The binder covers a patch of loops and adjoining helical surface on a DUF4160 domain-containing protein from Pseudomonadota. The patch mixes nonpolar and charged side chains, and the starting design meets it mainly through its third and fourth helices.

Target sequence: MVTMHRQGAWKIAVYGNEHGIPHFHIEGRDFRASVNIATLELIIGTVSGEILREATVWARQNREALLAKWQELNG

Starting binder: SFKEKMKEFKSMSKKDQRRIFRKYFKEFRRLVKKLSGEKRREAMLMYRSITRMYRKGKPHSDIFFAFYVFMRQIERLLNQ

All structures and binding effects described here are computed, and none is an experimental measurement.

## Step 1: K3R

Bottom line on K3R: predicted binding is about the same. In helix 1, the binder's K3 rests against target E64, and arginine turns that contact into a salt bridge. The pairing brings no clear benefit, so the starting design stays.

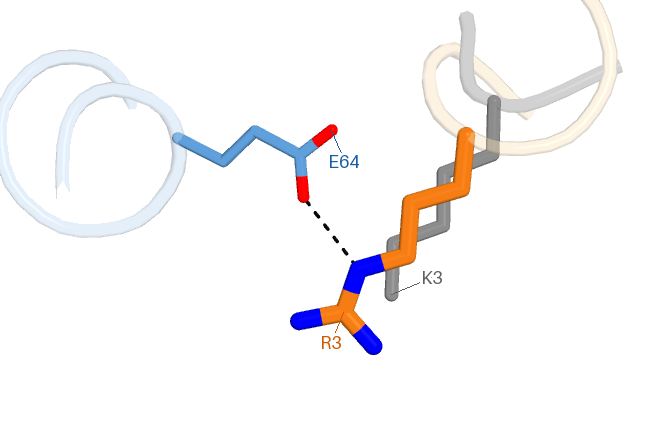
K3R beside target E64, with the old side chain in gray, the new one in orange and the target residue in blue. Each close-up shows one of several predicted models, with close polar atoms joined by dashes; a bond that most other predictions lack is treated as absent in the text.

## Step 2: M53G

If M53G is engineered into this binder, the target is expected to find it a far looser partner. M53 in helix 3 lies against target T39, which glycine has no side chain to reach. Binder F70 also loses T39, among other shifts, and new bonds from binder K58 to target T39 and E41 apparently cannot compensate.

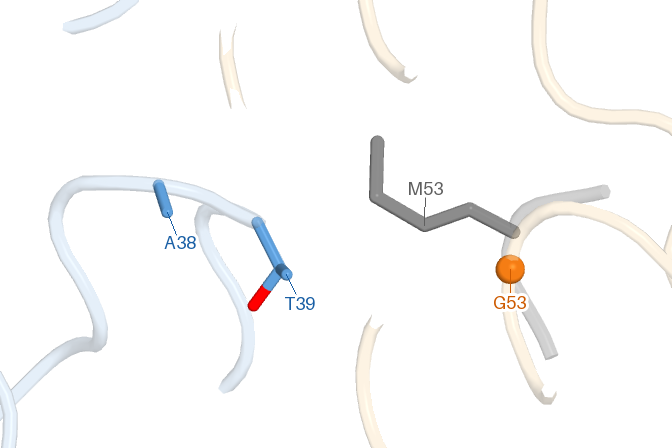
M53G with target A38 and T39.

## Step 3: V69M

Once V69M is introduced, the modelled interaction weakens sharply. V69 in helix 4 sits among target P22, A38 and L67. With methionine, the binder cannot be placed reliably, which suggests that this nonpolar site has no room for a longer side chain.

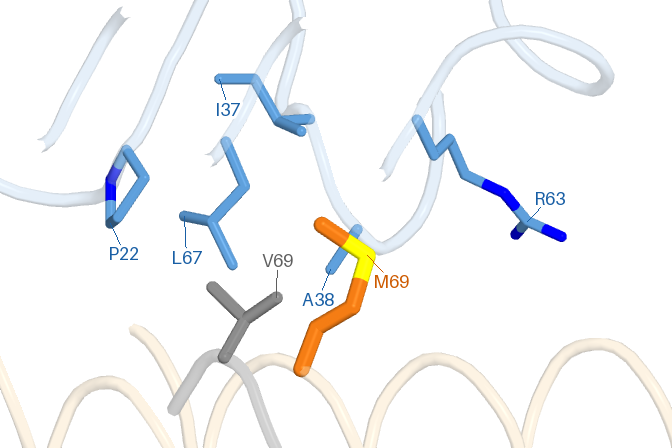
V69M with target P22, I37, A38, R63 and L67.

## Step 4: P59Y

Bottom line on P59Y: computed binding is essentially unaffected. The proline, in a binder loop, only grazes target R60, whereas tyrosine lies against it. The added contact makes little difference and is not kept.

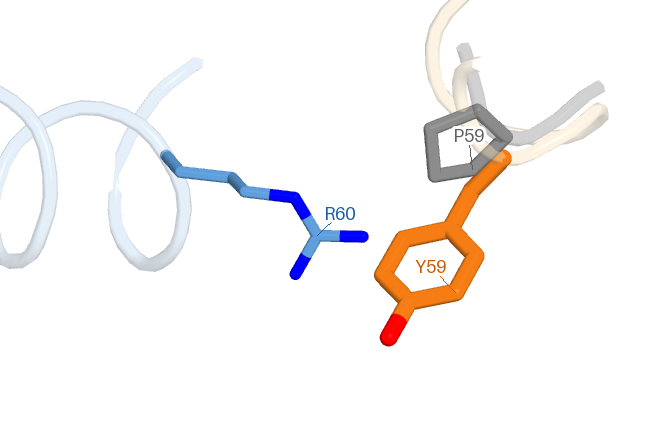
P59Y beside target R60.

## Step 5: E42K

With E42K built in, the target is predicted to find the binder a looser partner. E42 in helix 3 touches the target's loop at G20, while lysine makes no lasting contact. Either the lost contact or the reversed charge could be responsible.

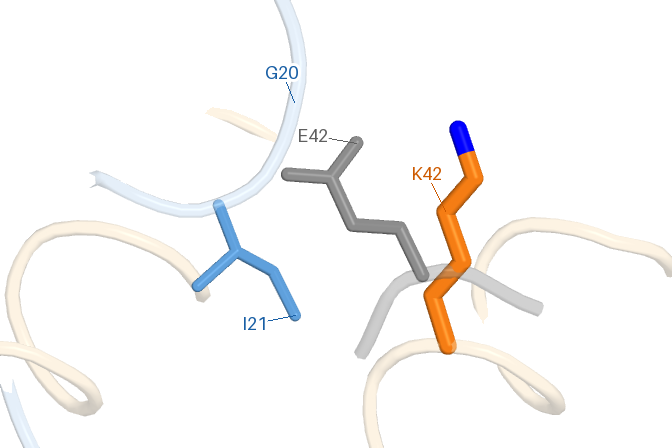
E42K with target G20 and I21.

## Step 6: R76K

Once R76K is introduced, the predicted interaction strengthens. Near the end of helix 4, arginine only brushes target Q71 and G75. Lysine donates a hydrogen bond to the backbone of target N74, which plausibly explains the gain even though binder E42 slips from target G20. This becomes the best design so far.

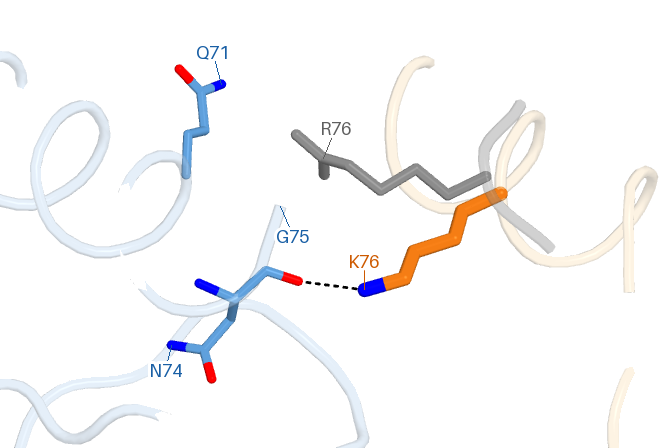
R76K with target Q71, N74 and G75.

## Step 7: E42D/R72T

Bottom line on E42D/R72T: poorer predicted binding. Before and after, binder position 42 only skims target G20 and I21, as position 72 in helix 4 does target Q71. The contacts do not explain the loss, and this step cannot assign it to either change.

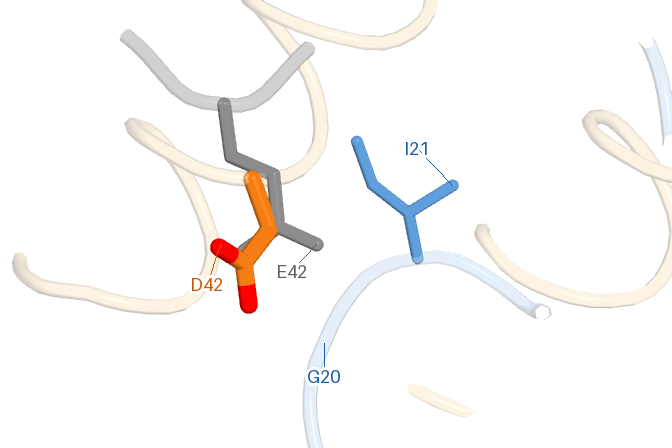
E42D with target G20 and I21.

## Step 8: S49K/V69G

If S49K/V69G is engineered in, the target is expected to find a much looser partner. S49 in helix 3 lightly touches target T39 and E41, but the variant has no dependable bound structure for comparison. Glycine removes the side chain that fits among target P22, A38 and L67, a likely cost, though the bulky lysine may also interfere.

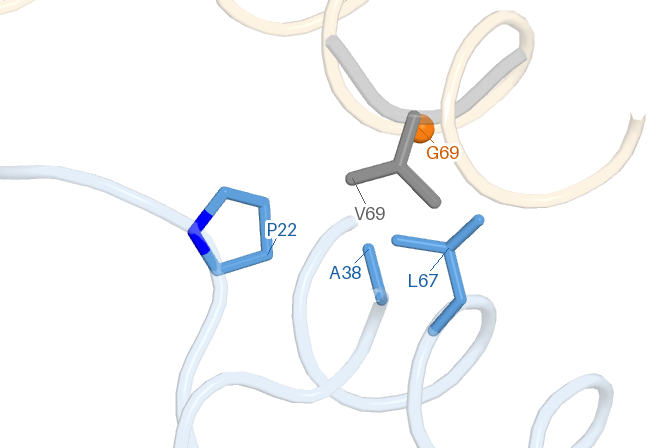
V69G with target P22, A38 and L67.

## Step 9: R72A

Once R72A is introduced, the modelled interaction persists almost unaltered. Alanine gives up the arginine's faint contact with target Q71, so that contact seems to contribute little. The binder keeps R72.

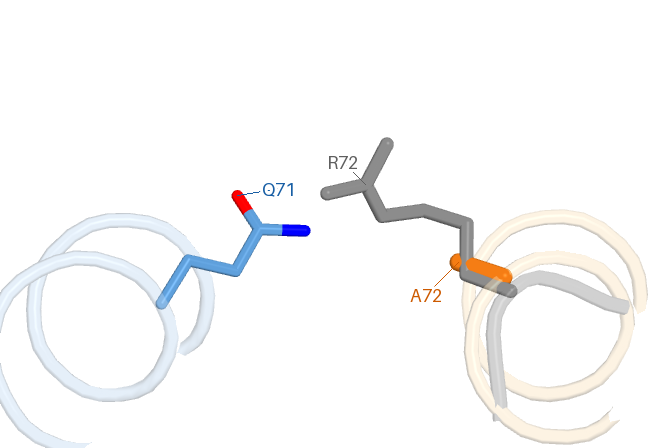
R72A beside target Q71.

## Step 10: D62T

Bottom line on D62T: far poorer predicted binding. D62 in helix 4 forms salt bridges with target R60 and R63. Neutral threonine cannot replace them, and the binder's placement becomes uncertain, suggesting that this charge pairing anchors the helix.

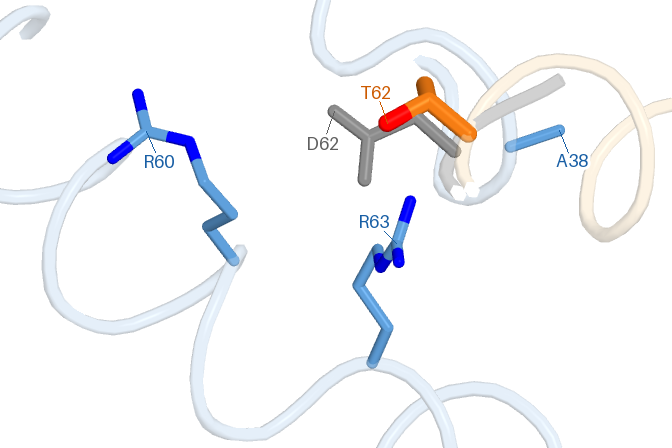
D62T with target A38, R60 and R63.

## Step 11: M44E

With M44E in place, the target is predicted to find the binder much the same partner. Neither methionine nor glutamate at this helix 3 position keeps in contact with the target, and the change is not carried forward.

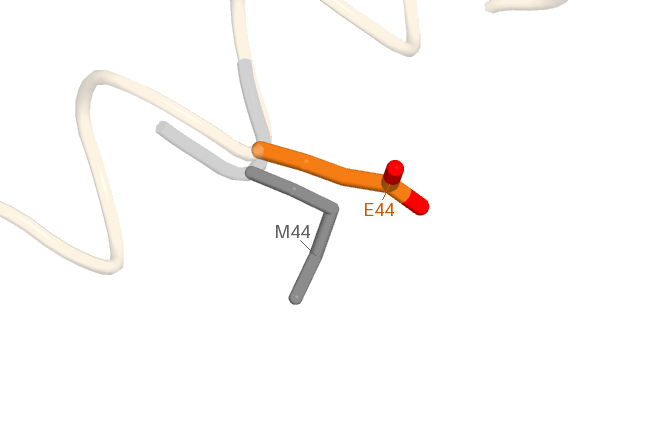
M44E, with no target residue near enough to be drawn.

## Step 12: S49G

Once S49G is introduced, the computed interaction strengthens. Serine grazes target T39 and E41, and glycine grazes only T39. The gains appear elsewhere: binder E42 returns to target G20, and binder F70 settles against target I21 and N36. Removing the side chain may let the surfaces fit more closely. S49G joins R76K in the best design so far.

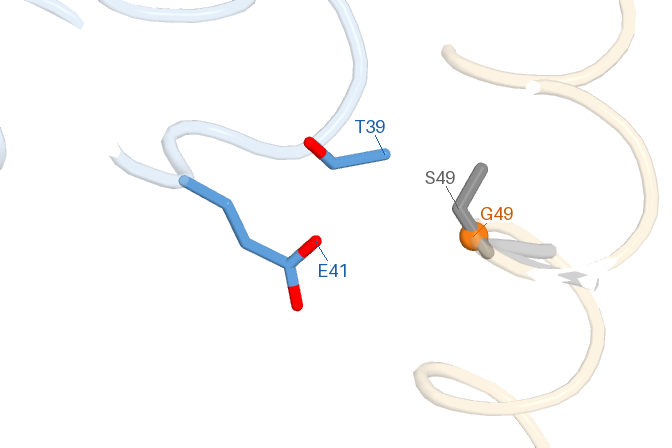
S49G with target T39 and E41.

## Step 13: R22L/L45Y

Bottom line on R22L/L45Y: improved predicted binding. Position 22 in helix 2 has no lasting target contact in either form. In helix 3, L45 has none either, but tyrosine reaches target I21, which binder Q73 now also touches. An aromatic ring covering this nonpolar side chain is a plausible explanation, although neither change is tested alone. Both are carried forward.

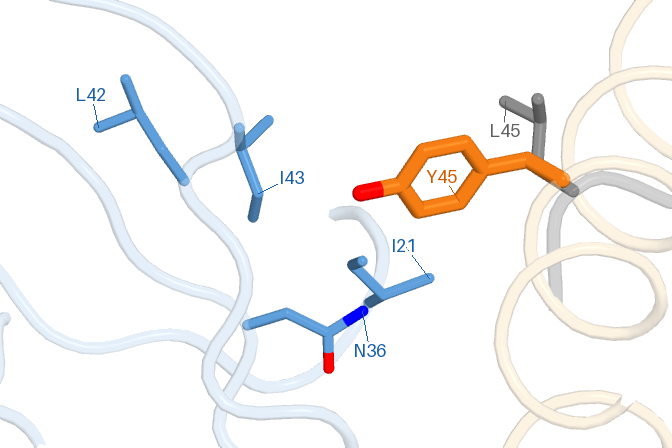
L45Y with target I21, N36, L42 and I43.

## Step 14: K3R/R55K

If K3R/R55K is engineered in, the target is expected to find an essentially unchanged partner. Binder K3 now only brushes target E64, and arginine again forms a salt bridge there. Position 55 in helix 3 makes no stable contact either way. Neither change is kept.

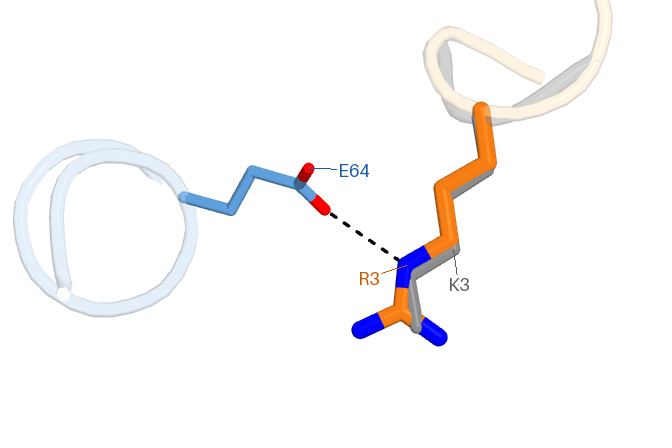
K3R beside target E64.

## Step 15: F2I/D62Y

Once F2I/D62Y is introduced, the modelled interaction weakens. F2 in helix 1 rests on target E64, which isoleucine hardly reaches. Binder Y62 still lies against target R60 and R63 but cannot form the salt bridges. Either loss may matter, and a new contact between binder F65 and target E64 does not offset them.

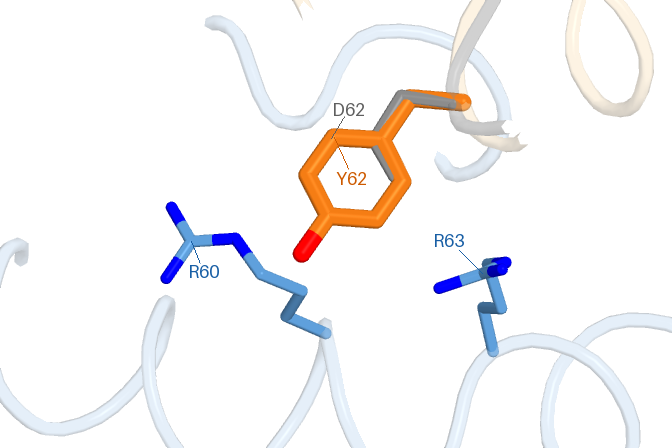
D62Y with target R60 and R63.

## Step 16: R72Q

Bottom line on R72Q: predicted binding hardly moves. Glutamine replaces a glancing contact with a hydrogen bond to target Q71, perhaps only trading away an equally good bond to water. As with alanine, the position appears tolerant, and R72 stays.

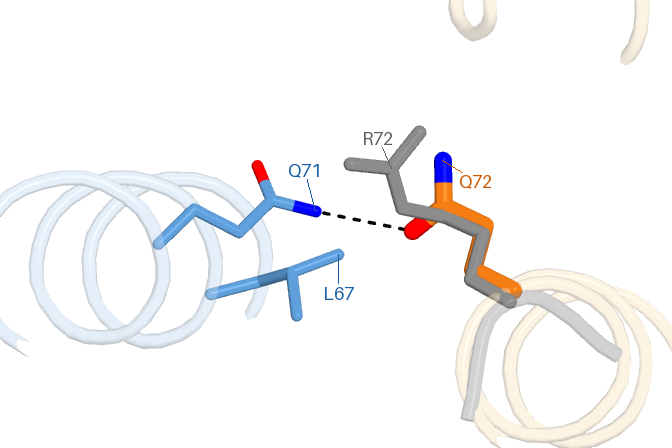
R72Q with target L67 and Q71.

## Step 17: S61E

With S61E built in, the target is predicted to hold the binder about as tightly as before. In helix 4, serine only skims target R60 and R63, while glutamate forms salt bridges with both. Binder D62 already pairs with these arginines, so another acid may be redundant. The change is not kept.

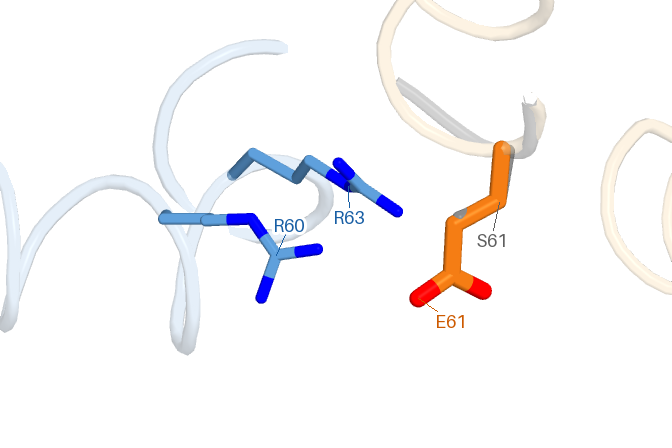
S61E with target R60 and R63.

## Step 18: E42D

Once E42D is introduced alone, the computed interaction weakens. Binder E42 now lies against target G20 and I21, which the shorter aspartate scarcely reaches. Binder F65 and F70 lose target A38, and F70 also loses target N36, though F65 gains target E64. Since the charge is unchanged, side-chain length appears to matter.

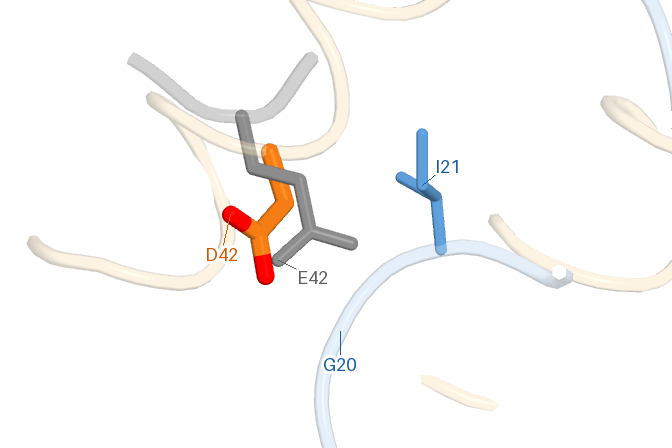
E42D with target G20 and I21.

## Step 19: F2L/Y45P

Bottom line on F2L/Y45P: poorer predicted binding. Leucine preserves the contact with target E64, but proline loses the tyrosine's hold on target I21. Binder E42 and Q73 also leave I21, and E42 leaves target G20. Proline may distort helix 3 as well as removing the ring, though a contribution from F2L cannot be excluded.

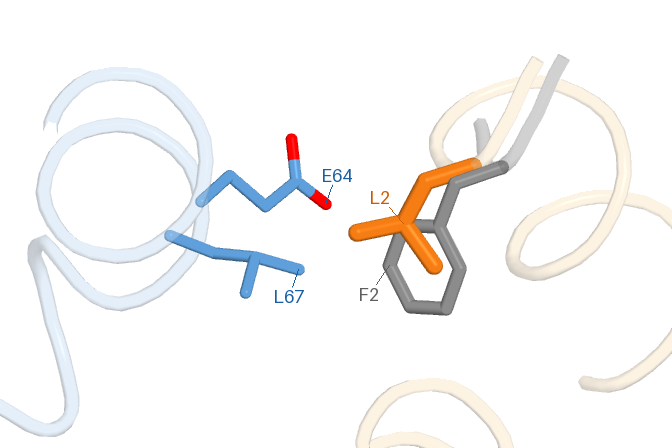
F2L with target E64 and L67.

## The final design and what the target wants

The best design overall comes from step 13 and carries R22L/L45Y/S49G/R76K. It is predicted to bind far better than the starting design, with a confidently modelled interface.

Final binder: SFKEKMKEFKSMSKKDQRRIFLKYFKEFRRLVKKLSGEKRREAMYMYRGITRMYRKGKPHSDIFFAFYVFMRQIEKLLNQ

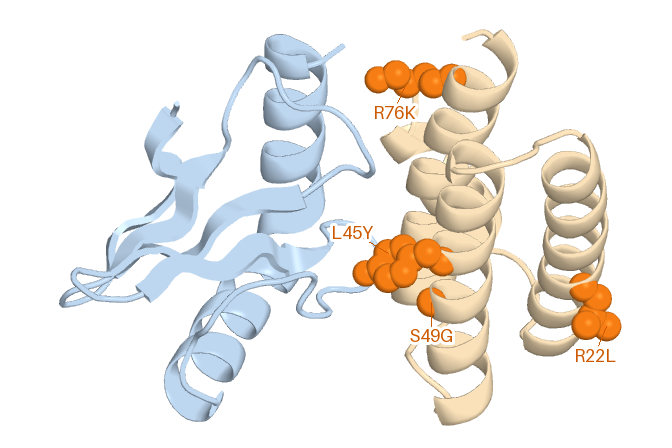
The final complex, with the target in pale blue, the binder in pale orange and the side chains that differ from the start as orange spheres.

The predictions favor a close-fitting nonpolar center, with binder F65, A66, Y68, V69 and F70 covering target P22, I37, A38, T39 and L67, and binder M53 also resting on T39. Of these binder positions, only 53 and 69 are varied, and methionine and valine respectively remain preferred. Beside this center, aspartate is favored at binder position 62, facing target R60 and R63.

Around target G20 and I21, the predictions favor the reach of glutamate at binder position 42 and probably a tyrosine at 45, with glycine nearby at 49. Binder M46 and Q73 also contact this loop, and binder R52 pairs with target E41, though these positions are untested. Lysine is preferred at binder position 76, where it bonds to the target's terminal backbone, at G75 in the final model.

The predictions argue against stripping the side chain from binder position 53, lengthening 69, neutralizing 62, and shortening or reversing the acid at 42. Glycine at 69 and proline at 45 are also suspect, although each appears only in a paired change. Extra contacts from binder positions 3, 59, 61 and 72 leave predicted binding about where it was.